Q: The target is a DUF2591 domain-containing protein from an unclassified Pseudomonas, possibly just one domain of it: MGGLVEVPVCELTGAALDWAVAAVEGVSVALCPPAYGNGWRVRYELIHCQAKYSPSTEWHHVGPVIEQNRVALRPDSGAWAAGVETSGAPIEWRHASDPLVAICRTVVAHKHGPFIHIPQELI

The starting design is an 88-residue minibinder: MFEFLRYLYKAFGFSDKEYEKLKELFIEMVEMYKERQEEKKEEGELEEEVNKEDVYDILDAVSDKHDVSDRMIEVLALALKNEAKKLQ

The predicted pose of the binder on its target:
Amino acid sequence: MGGLVEVPVCELTGAALDWAVAAVEGVSVALCPPAYGNGWRVRYELIHCQAKYSPSTEWHHVGPVIEQNRVALRPDSGAWAAGVETSGAPIEWRHASDPLVAICRTVVAHKHGPFIHIPQELI
Amino acid sequence: MFEFLRYLYKAFGFSDKEYEKLKELFIEMVEMYKERQEEKKEEGELEEEVNKEDVYDILDAVSDKHDVSDRMIEVLALALKNEAKKLQ
Repeated sequence: MGGLVEVPVCELTGAALDWAVAAVEGVSVALCPPAYGNGWRVRYELIHCQAKYSPSTEWHHVGPVIEQNRVALRPDSGAWAAGVETSGAPIEWRHASDPLVAICRTVVAHKHGPFIHIPQELI
Repeated sequence: MFEFLRYLYKAFGFSDKEYEKLKELFIEMVEMYKERQEEKKEEGELEEEVNKEDVYDILDAVSDKHDVSDRMIEVLALALKNEAKKLQ
């Protein structure tokens, strides 16, 4: 079992970002090592199996995240910006070339902050 | 090899069109499972029981390449576990 490393949210992608979303959304996940052409990834529980949790790449996983957090998404300079409303303060927009990555980053940053500890296997 | 899958798709309420997609994915998954079991045999590491991790890893790989719902993943997991038992 590896340790945790602190990573800026603005740098998170892929499985590391998926893990971070799970952490702030209260989704219980397990680390899965590479196999069958897969890299390191995270799985969550379904009724009859475990399945890969991929809000950073799959719309059907990020959809509940958008709804629960009321995420704003807009095009920005050839890329995407996402934000979550904060009472009494301007929205802090988070950016990525991919809209799902922007959404995931803004939710993680809003709920946890600009840095988060990630399992070193996912980096 | 499709008998249990055919039961499952009806039980889960999938359409006949969705069943055709399930069949194609299931064939791919069974091929991946067989290939891995042959590798284990050559390495002297073949298990007597179905390894659930093989099943879940195959599901992860297939779900990356294809647009599959969690409901389809559930059915494929059950079907592959059942077929894997037959292949042991």

Where do they meet?

A: Mainly along binder helices 3 and 4. Helix 3 faces the target's A35, Y36 and N38 loop residues and its basic strand residues R41, R43 and K52. Helix 4 lies along the target's L46 to C49 loop. All structures and outcomes here are predictions, and none comes from an experiment. Each step changes the binder and is compared with the parent, the best design so far.

Q: Take D70E, I73V and E74V. D70 hydrogen-bonds to target Y44 and touches L46, and I73 is peripheral. E74 lies along target L46 to H48, hydrogen-bonding to the I47 and H48 backbone. Do these changes cost any predicted binding?

A: Yes, predicted binding drops. E70 keeps the old contacts and V73 stays peripheral, but V74 only grazes the loop. Valine's side chain cannot hydrogen-bond, which may explain the decline, though no change is tested alone.

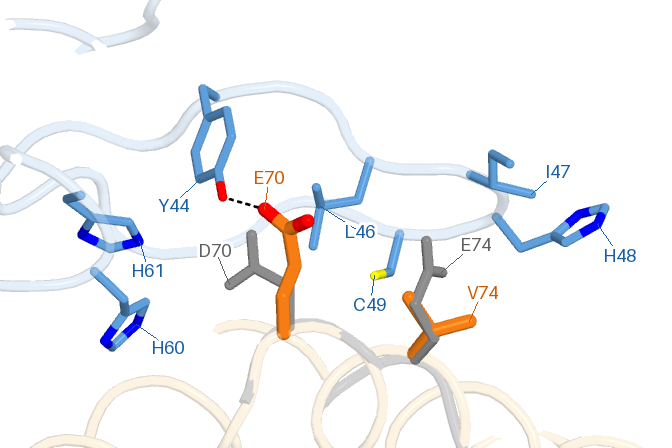
E74V and D70E beside target Y44 and L46 to C49, with old side chains gray, new ones orange and target residues blue. The close-ups each come from a single predicted structure, whose polar contacts are dashed; a bond that most other predictions lack is treated as absent in the text.

Q: Now E53D, Y56W and A77G. E53 forms a salt bridge with target R43, Y56 rests against R43, C49 and Q50, and A77 touches C49. Should I expect a boost in binding?

A: No, expect a decline. W56 keeps the same partners, but the shorter D53 hardly reaches R43, and G77 loses C49. New contacts elsewhere, including binder L59 with target C49, apparently don't compensate. Glycine may also loosen helix 4.

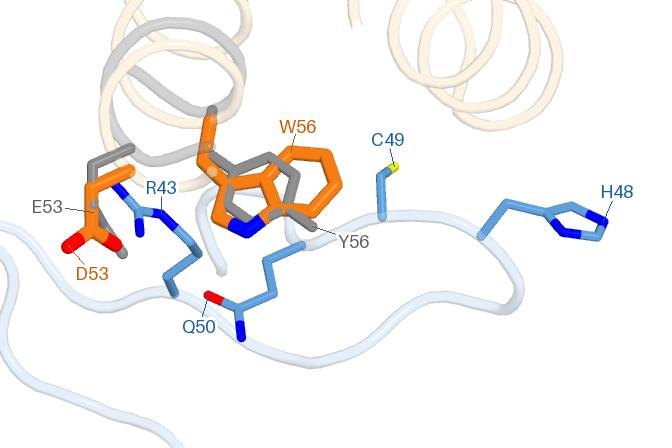
Y56W and E53D near target R43, C49 and Q50.

Q: E53G, D57L and E74M replace the acids at target R43 and the I47–H48 backbone, along with D57, which bridges to target R41 and R43 and contacts A35, Y36 and N38. Your verdict: help, hindrance or neither?

A: A large predicted hindrance, and the binder can no longer be placed reliably. Removing so much charge pairing and hydrogen bonding at once is a plausible cause.

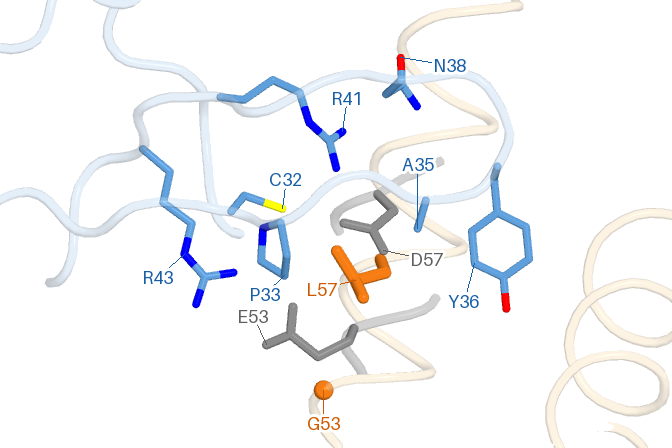
D57L and E53G with target Y36, N38, R41 and R43.

Q: Consider F12Y, R36Q and E53K. F12 brushes target H48, binder R36 leans on target Y36, and E53 pairs with R43. Would these strengthen the modelled grip?

A: No, they weaken it. Y12 and Q36 keep their contacts, while K53 gives up the salt bridge and touches target P33. Reversing the charge beside an arginine is the likeliest problem, though binder E74 also shifts from target H48 toward C49.

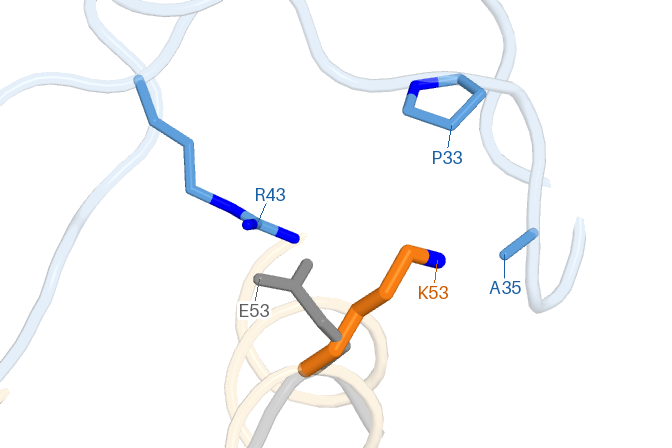
E53K near target P33, A35 and R43.

Q: In D57N, E74V and A84G, D57 starts out bridged to the target arginines, E74 holds the loop backbone, and A84 has no steady partner. Is predicted binding preserved?

A: No, it's reduced. N57 still hydrogen-bonds to target R41 and R43, but without the charge. V74 touches L46 and I47 without bonding to their backbone, and G84 stays clear. Either polar loss could be responsible.

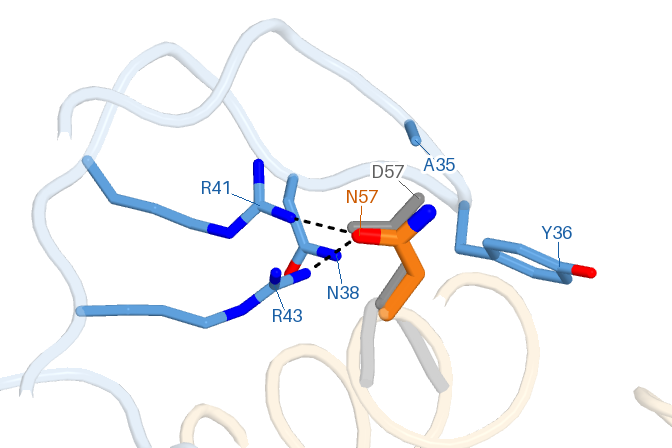
D57N with target Y36, N38, R41 and R43.

Q: Next are D60S and E74N. Binder D60 bridges to target R41 and R43 and hydrogen-bonds to the K52 backbone, while E74 bonds to the I47–H48 backbone. Is this variant predicted to strengthen or weaken binding?

A: Predicted to weaken it greatly, with no dependable placement. Both replacements are polar but shorter and uncharged, so polarity alone is probably insufficient in at least one of these positions.

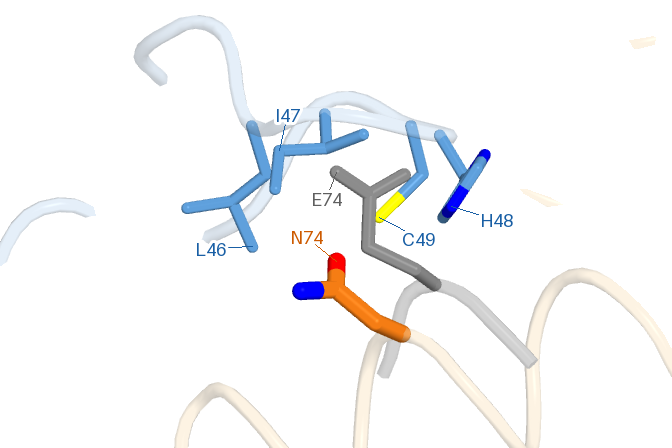
E74N beside target L46 to C49.

Q: D60Y and D70V replace that same arginine-bound aspartate and the one bonded to target Y44. Is there a cost in predicted binding?

A: Yes, a heavy one, and the docking becomes uncertain. Tyrosine brings bulk and no charge to a spot where a small acid meets arginines. That makes D60Y a reasonable suspect, without clearing D70V.

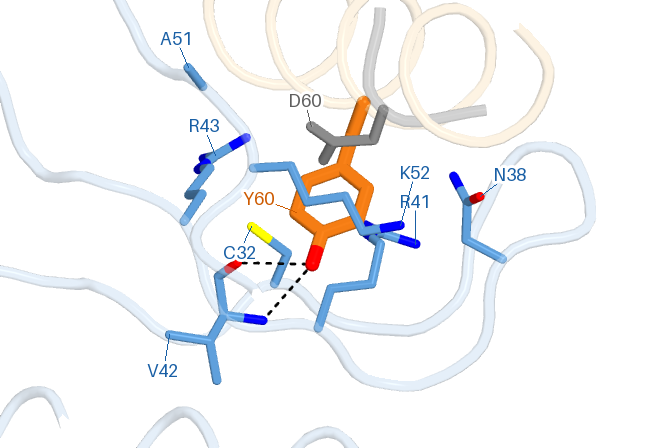
D60Y near target R41, R43 and K52.

Q: What about A61L and D70Q? Binder A61 has a backbone hydrogen bond with target N38, and D70 contacts Y44 and L46. Should I expect a boost?

A: No, expect about the same binding. Q70 keeps both contacts, suggesting that charge is dispensable there. L61 settles against target Y36, G37 and N38, but binder D54 loses Y36 and D57 loses A35. The gains and losses may cancel.

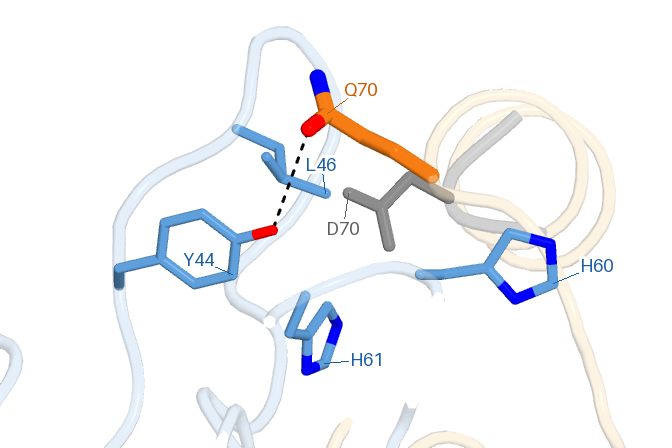
D70Q with target Y44 and L46.

Q: Take E53D, S63D and I73M. E53 pairs with target R43, S63 skims E58, and I73 lightly touches L46, C49 and A51. Do they help, hinder or neither?

A: They hinder predicted binding. D53 keeps the salt bridge this time, and M73 remains marginal. D63 puts a negative charge near target E58, so repulsion is a possible reason.

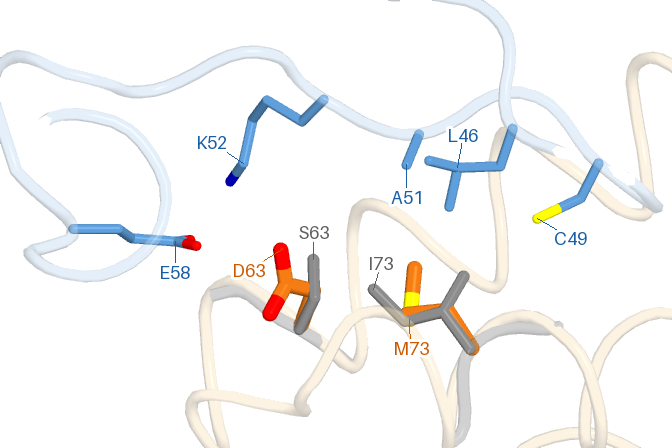
I73M and S63D near target C49, A51 and E58.

Q: Now D70T, I73K and L78M. D70 contacts target Y44 and L46, I73 sits at the edge of the site, and L78 rests on H48. Would these strengthen the modelled grip?

A: Yes, they strengthen it, and this becomes the parent. T70 keeps L46 without the Y44 bond, M78 keeps H48, and K73 reaches lightly toward target E58 and H61. Binder D60 gains contact with target K52, and binder D67 no longer sits close to the like-charged E58. A less negative surface may suit this region, but no single change can take the credit.

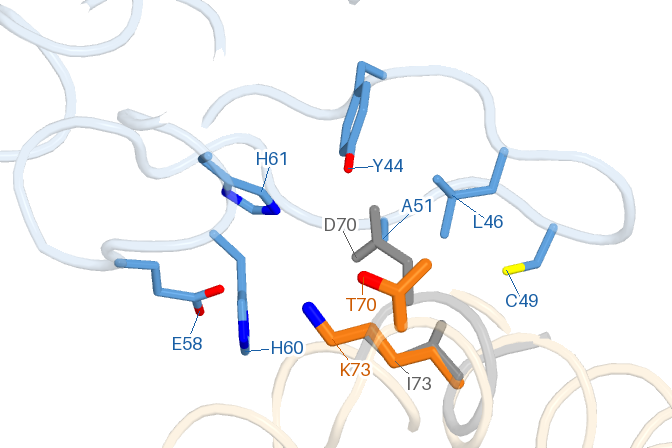
D70T and I73K with target Y44, L46, E58 and H61.

Q: From that parent, consider D57I, I58L and K73R. D57 pairs with the target arginines, binder I58 touches target Y36, and K73 lies loosely near E58. Is predicted binding preserved?

A: No, it's sharply reduced, with no trustworthy arrangement of the complex. The changes at 58 and 73 are chemically modest, so suspicion falls on I57, which offers the arginines neither charge nor side-chain hydrogen bonds.

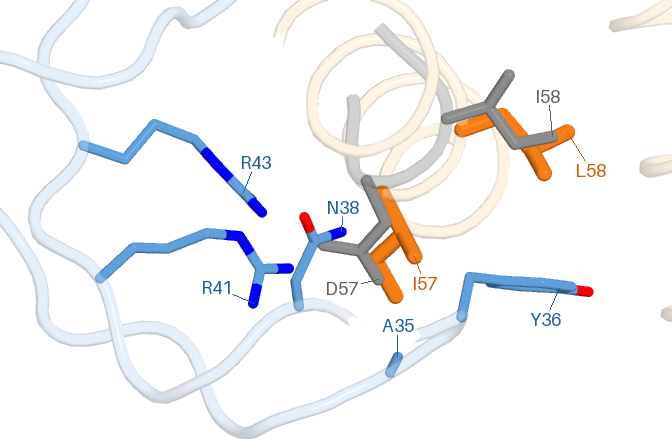
D57I and I58L near target Y36, R41 and R43.

Q: E74R and A77D alter the glutamate on the target's I47–H48 backbone and the alanine against C49. Is the prediction stronger or weaker binding?

A: Much weaker, and the binder's position is unresolved. Arginine cannot accept hydrogen bonds from backbone amides as glutamate can, and D77 may force a charge into a snug contact.

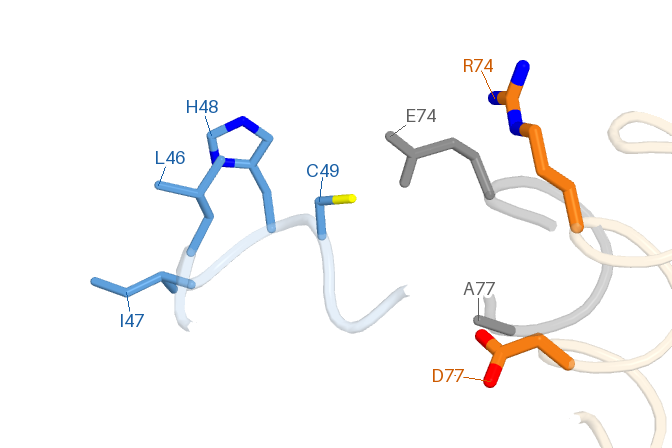
E74R and A77D beside target L46 to C49.

Q: E74M and K81Y replace E74, bonded to the target's I47 and H48 backbone, and K81, bonded to that of H48. Do they cost any predicted binding?

A: Yes, a great deal, leaving no reliable model of the complex. Methionine roughly matches glutamate's length but lacks its carboxylate, so filling the space may not be enough. The bulky Y81 could also contribute.

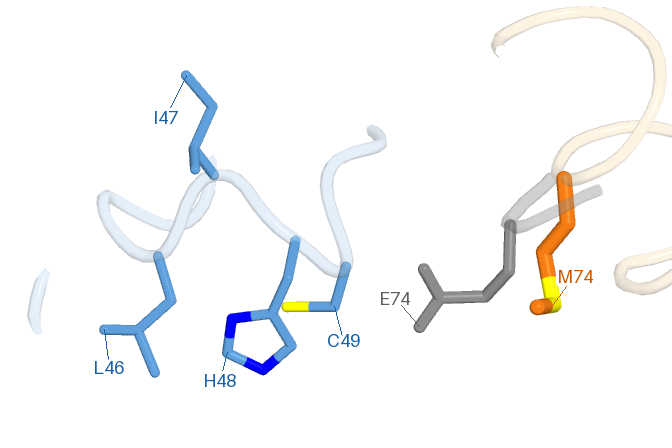
E74M with target L46 to C49.

Q: E53Y and E74Y put tyrosines in place of the acids that contact target R43 and the L46 to H48 stretch. Should I expect a boost?

A: No, expect a steep decline, with no convincing fit. Aromatic rings probably cannot reproduce the acids' charge and hydrogen-bond geometry, and may crowd the interface.

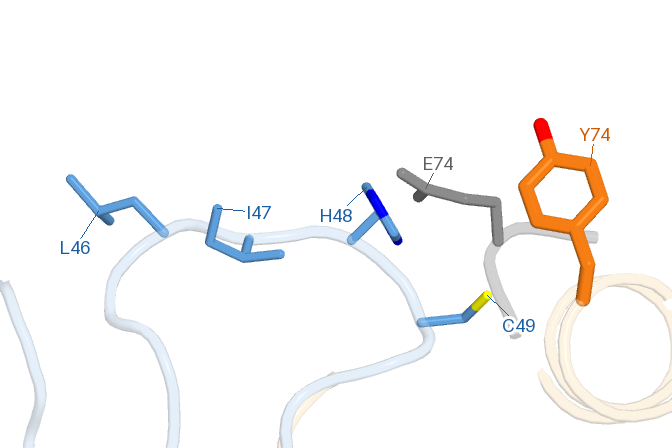
E74Y against target L46 to C49.

Q: Then M78L and K81E. M78 rests on target H48, and K81 hydrogen-bonds to that residue's backbone. What's your verdict: help, hindrance or neither?

A: A predicted help, and both changes carry into the new parent. L78 restores the starting residue and still touches H48, while E81 has no steady target contact. The K81 bond therefore looks dispensable, but the contacts don't explain the gain.

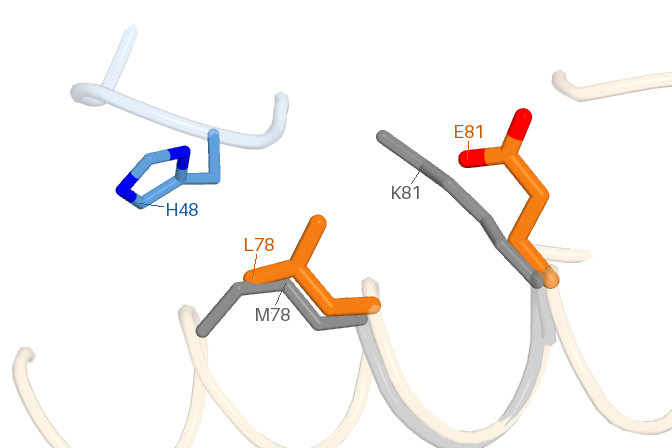
M78L and K81E near target H48.

Q: Consider R36I and K73R. Binder R36 leans on target Y36, and K73 makes glancing contacts, including target E58, H60 and H61. Would these strengthen the modelled grip?

A: No, they weaken it severely. R73 touches target C49 and A51 and bonds to the Q50 backbone, but brings its positive charge close to R43. I36 still touches target Y36, although binder M32 and D54 lose it. Repulsion and a disturbed Y36 contact may both contribute.

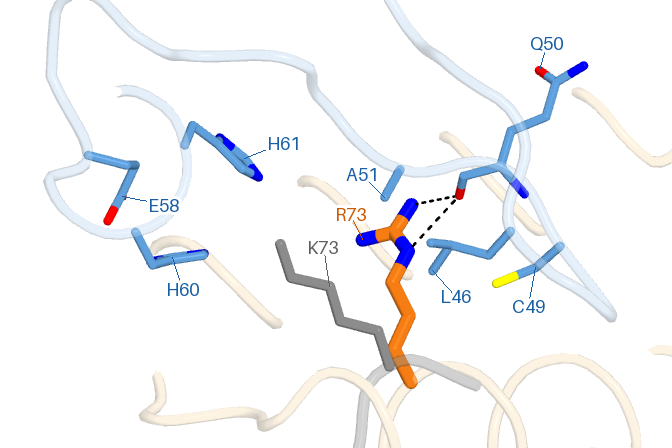
K73R with target C49, Q50, A51 and E58.

Q: With Y56E, K73M and E74V, the old Y56 covers target R43, C49 and Q50, K73 is peripheral, and E74 holds the loop backbone. Is predicted binding preserved?

A: No, it falls a long way, and no clear binding mode emerges. Earlier E74V variants still dock, so losing the ring at 56 or the charge at 73 probably adds to the damage.

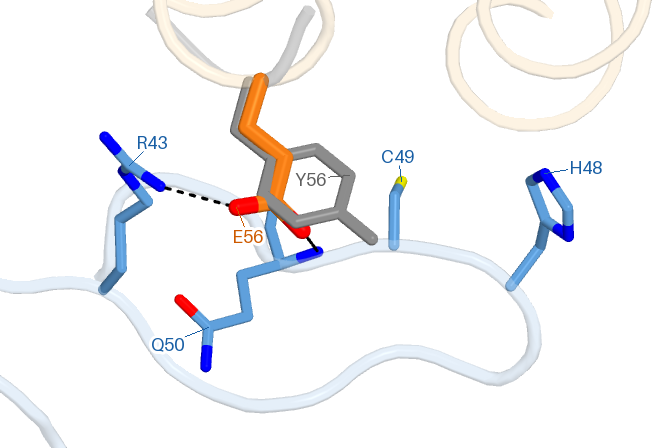
Y56E near target R43, C49 and Q50.

Q: D57H and L78F replace the aspartate at target R41 and R43 and the leucine on H48. Are they predicted to strengthen or weaken binding?

A: To weaken it greatly, leaving the placement in doubt. Histidine is larger than aspartate and lacks its negative charge, so it likely suits the arginines poorly. F78 might also crowd H48.

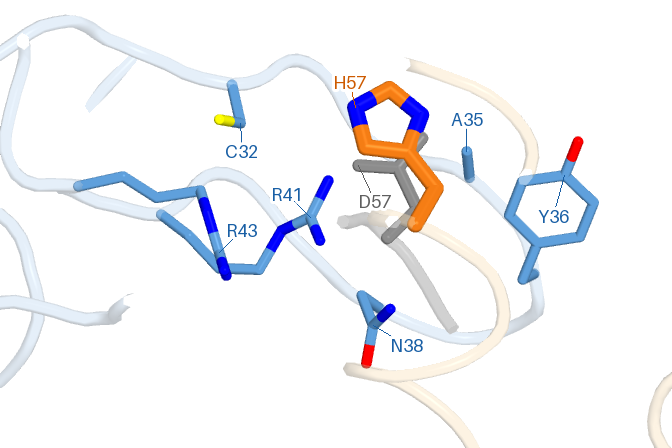
D57H with target Y36, N38, R41 and R43.

Q: Take D54S, D64Y and L78R. D54 hydrogen-bonds to target Y36, D64 forms a salt bridge with K52, and L78 rests on H48. Is there a cost in predicted binding?

A: Yes, a large one, with no credible docking. Y64 cannot keep the salt bridge, S54 may fall short of Y36, and R78 adds charge to a nonpolar side chain's place. Their separate effects are unknown.

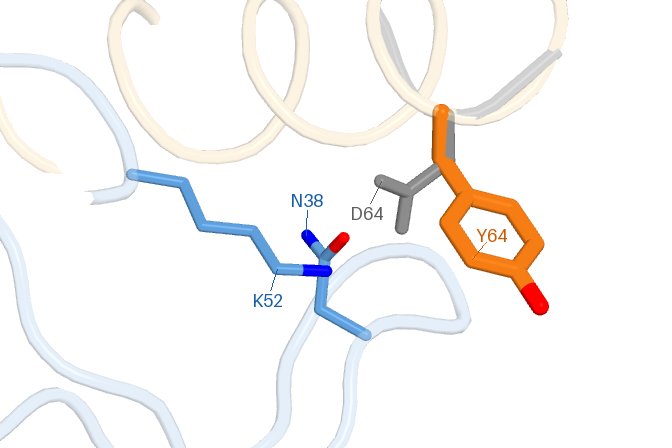
D64Y near target N38 and K52, with the variant laid onto the parent's pose.

Q: Which design comes out best overall?

A: The one carrying D70T, I73K and K81E, which is predicted to bind far better than the start and has a confidently modelled interface: MFEFLRYLYKAFGFSDKEYEKLKELFIEMVEMYKERQEEKKEEGELEEEVNKEDVYDILDAVSDKHDVSTRMKEVLALALENEAKKLQ

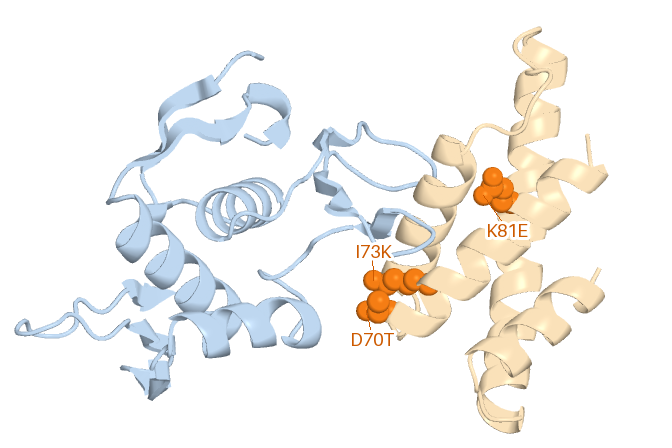
The whole final complex, with the target pale blue, the binder pale orange and side chains that differ from the start as orange spheres.

Q: So what does this target want from a binder?

A: The predictions favor an acidic face on helix 3: D57 and D60 against target R41 and R43, supported by E53 at R43 and D64 at K52. Binder M32, R36, D54 and I58 surround target Y36, while the aromatic Y56 covers R43, C49 and Q50. On helix 4, they favor glutamate at 74 for the target's I47–H48 backbone, a small alanine at 77 against C49, and leucine at 78 against H48.

The gains come at the margins, with threonine at 70, lysine at 73 and glutamate at 81. Every variant that replaces D57, D60 or E74 fares worse, although always alongside other changes. The predictions argue against hydrophobic or bulky replacements for those acids, and more tentatively against positive charge near target R43 or added negative charge near target E58.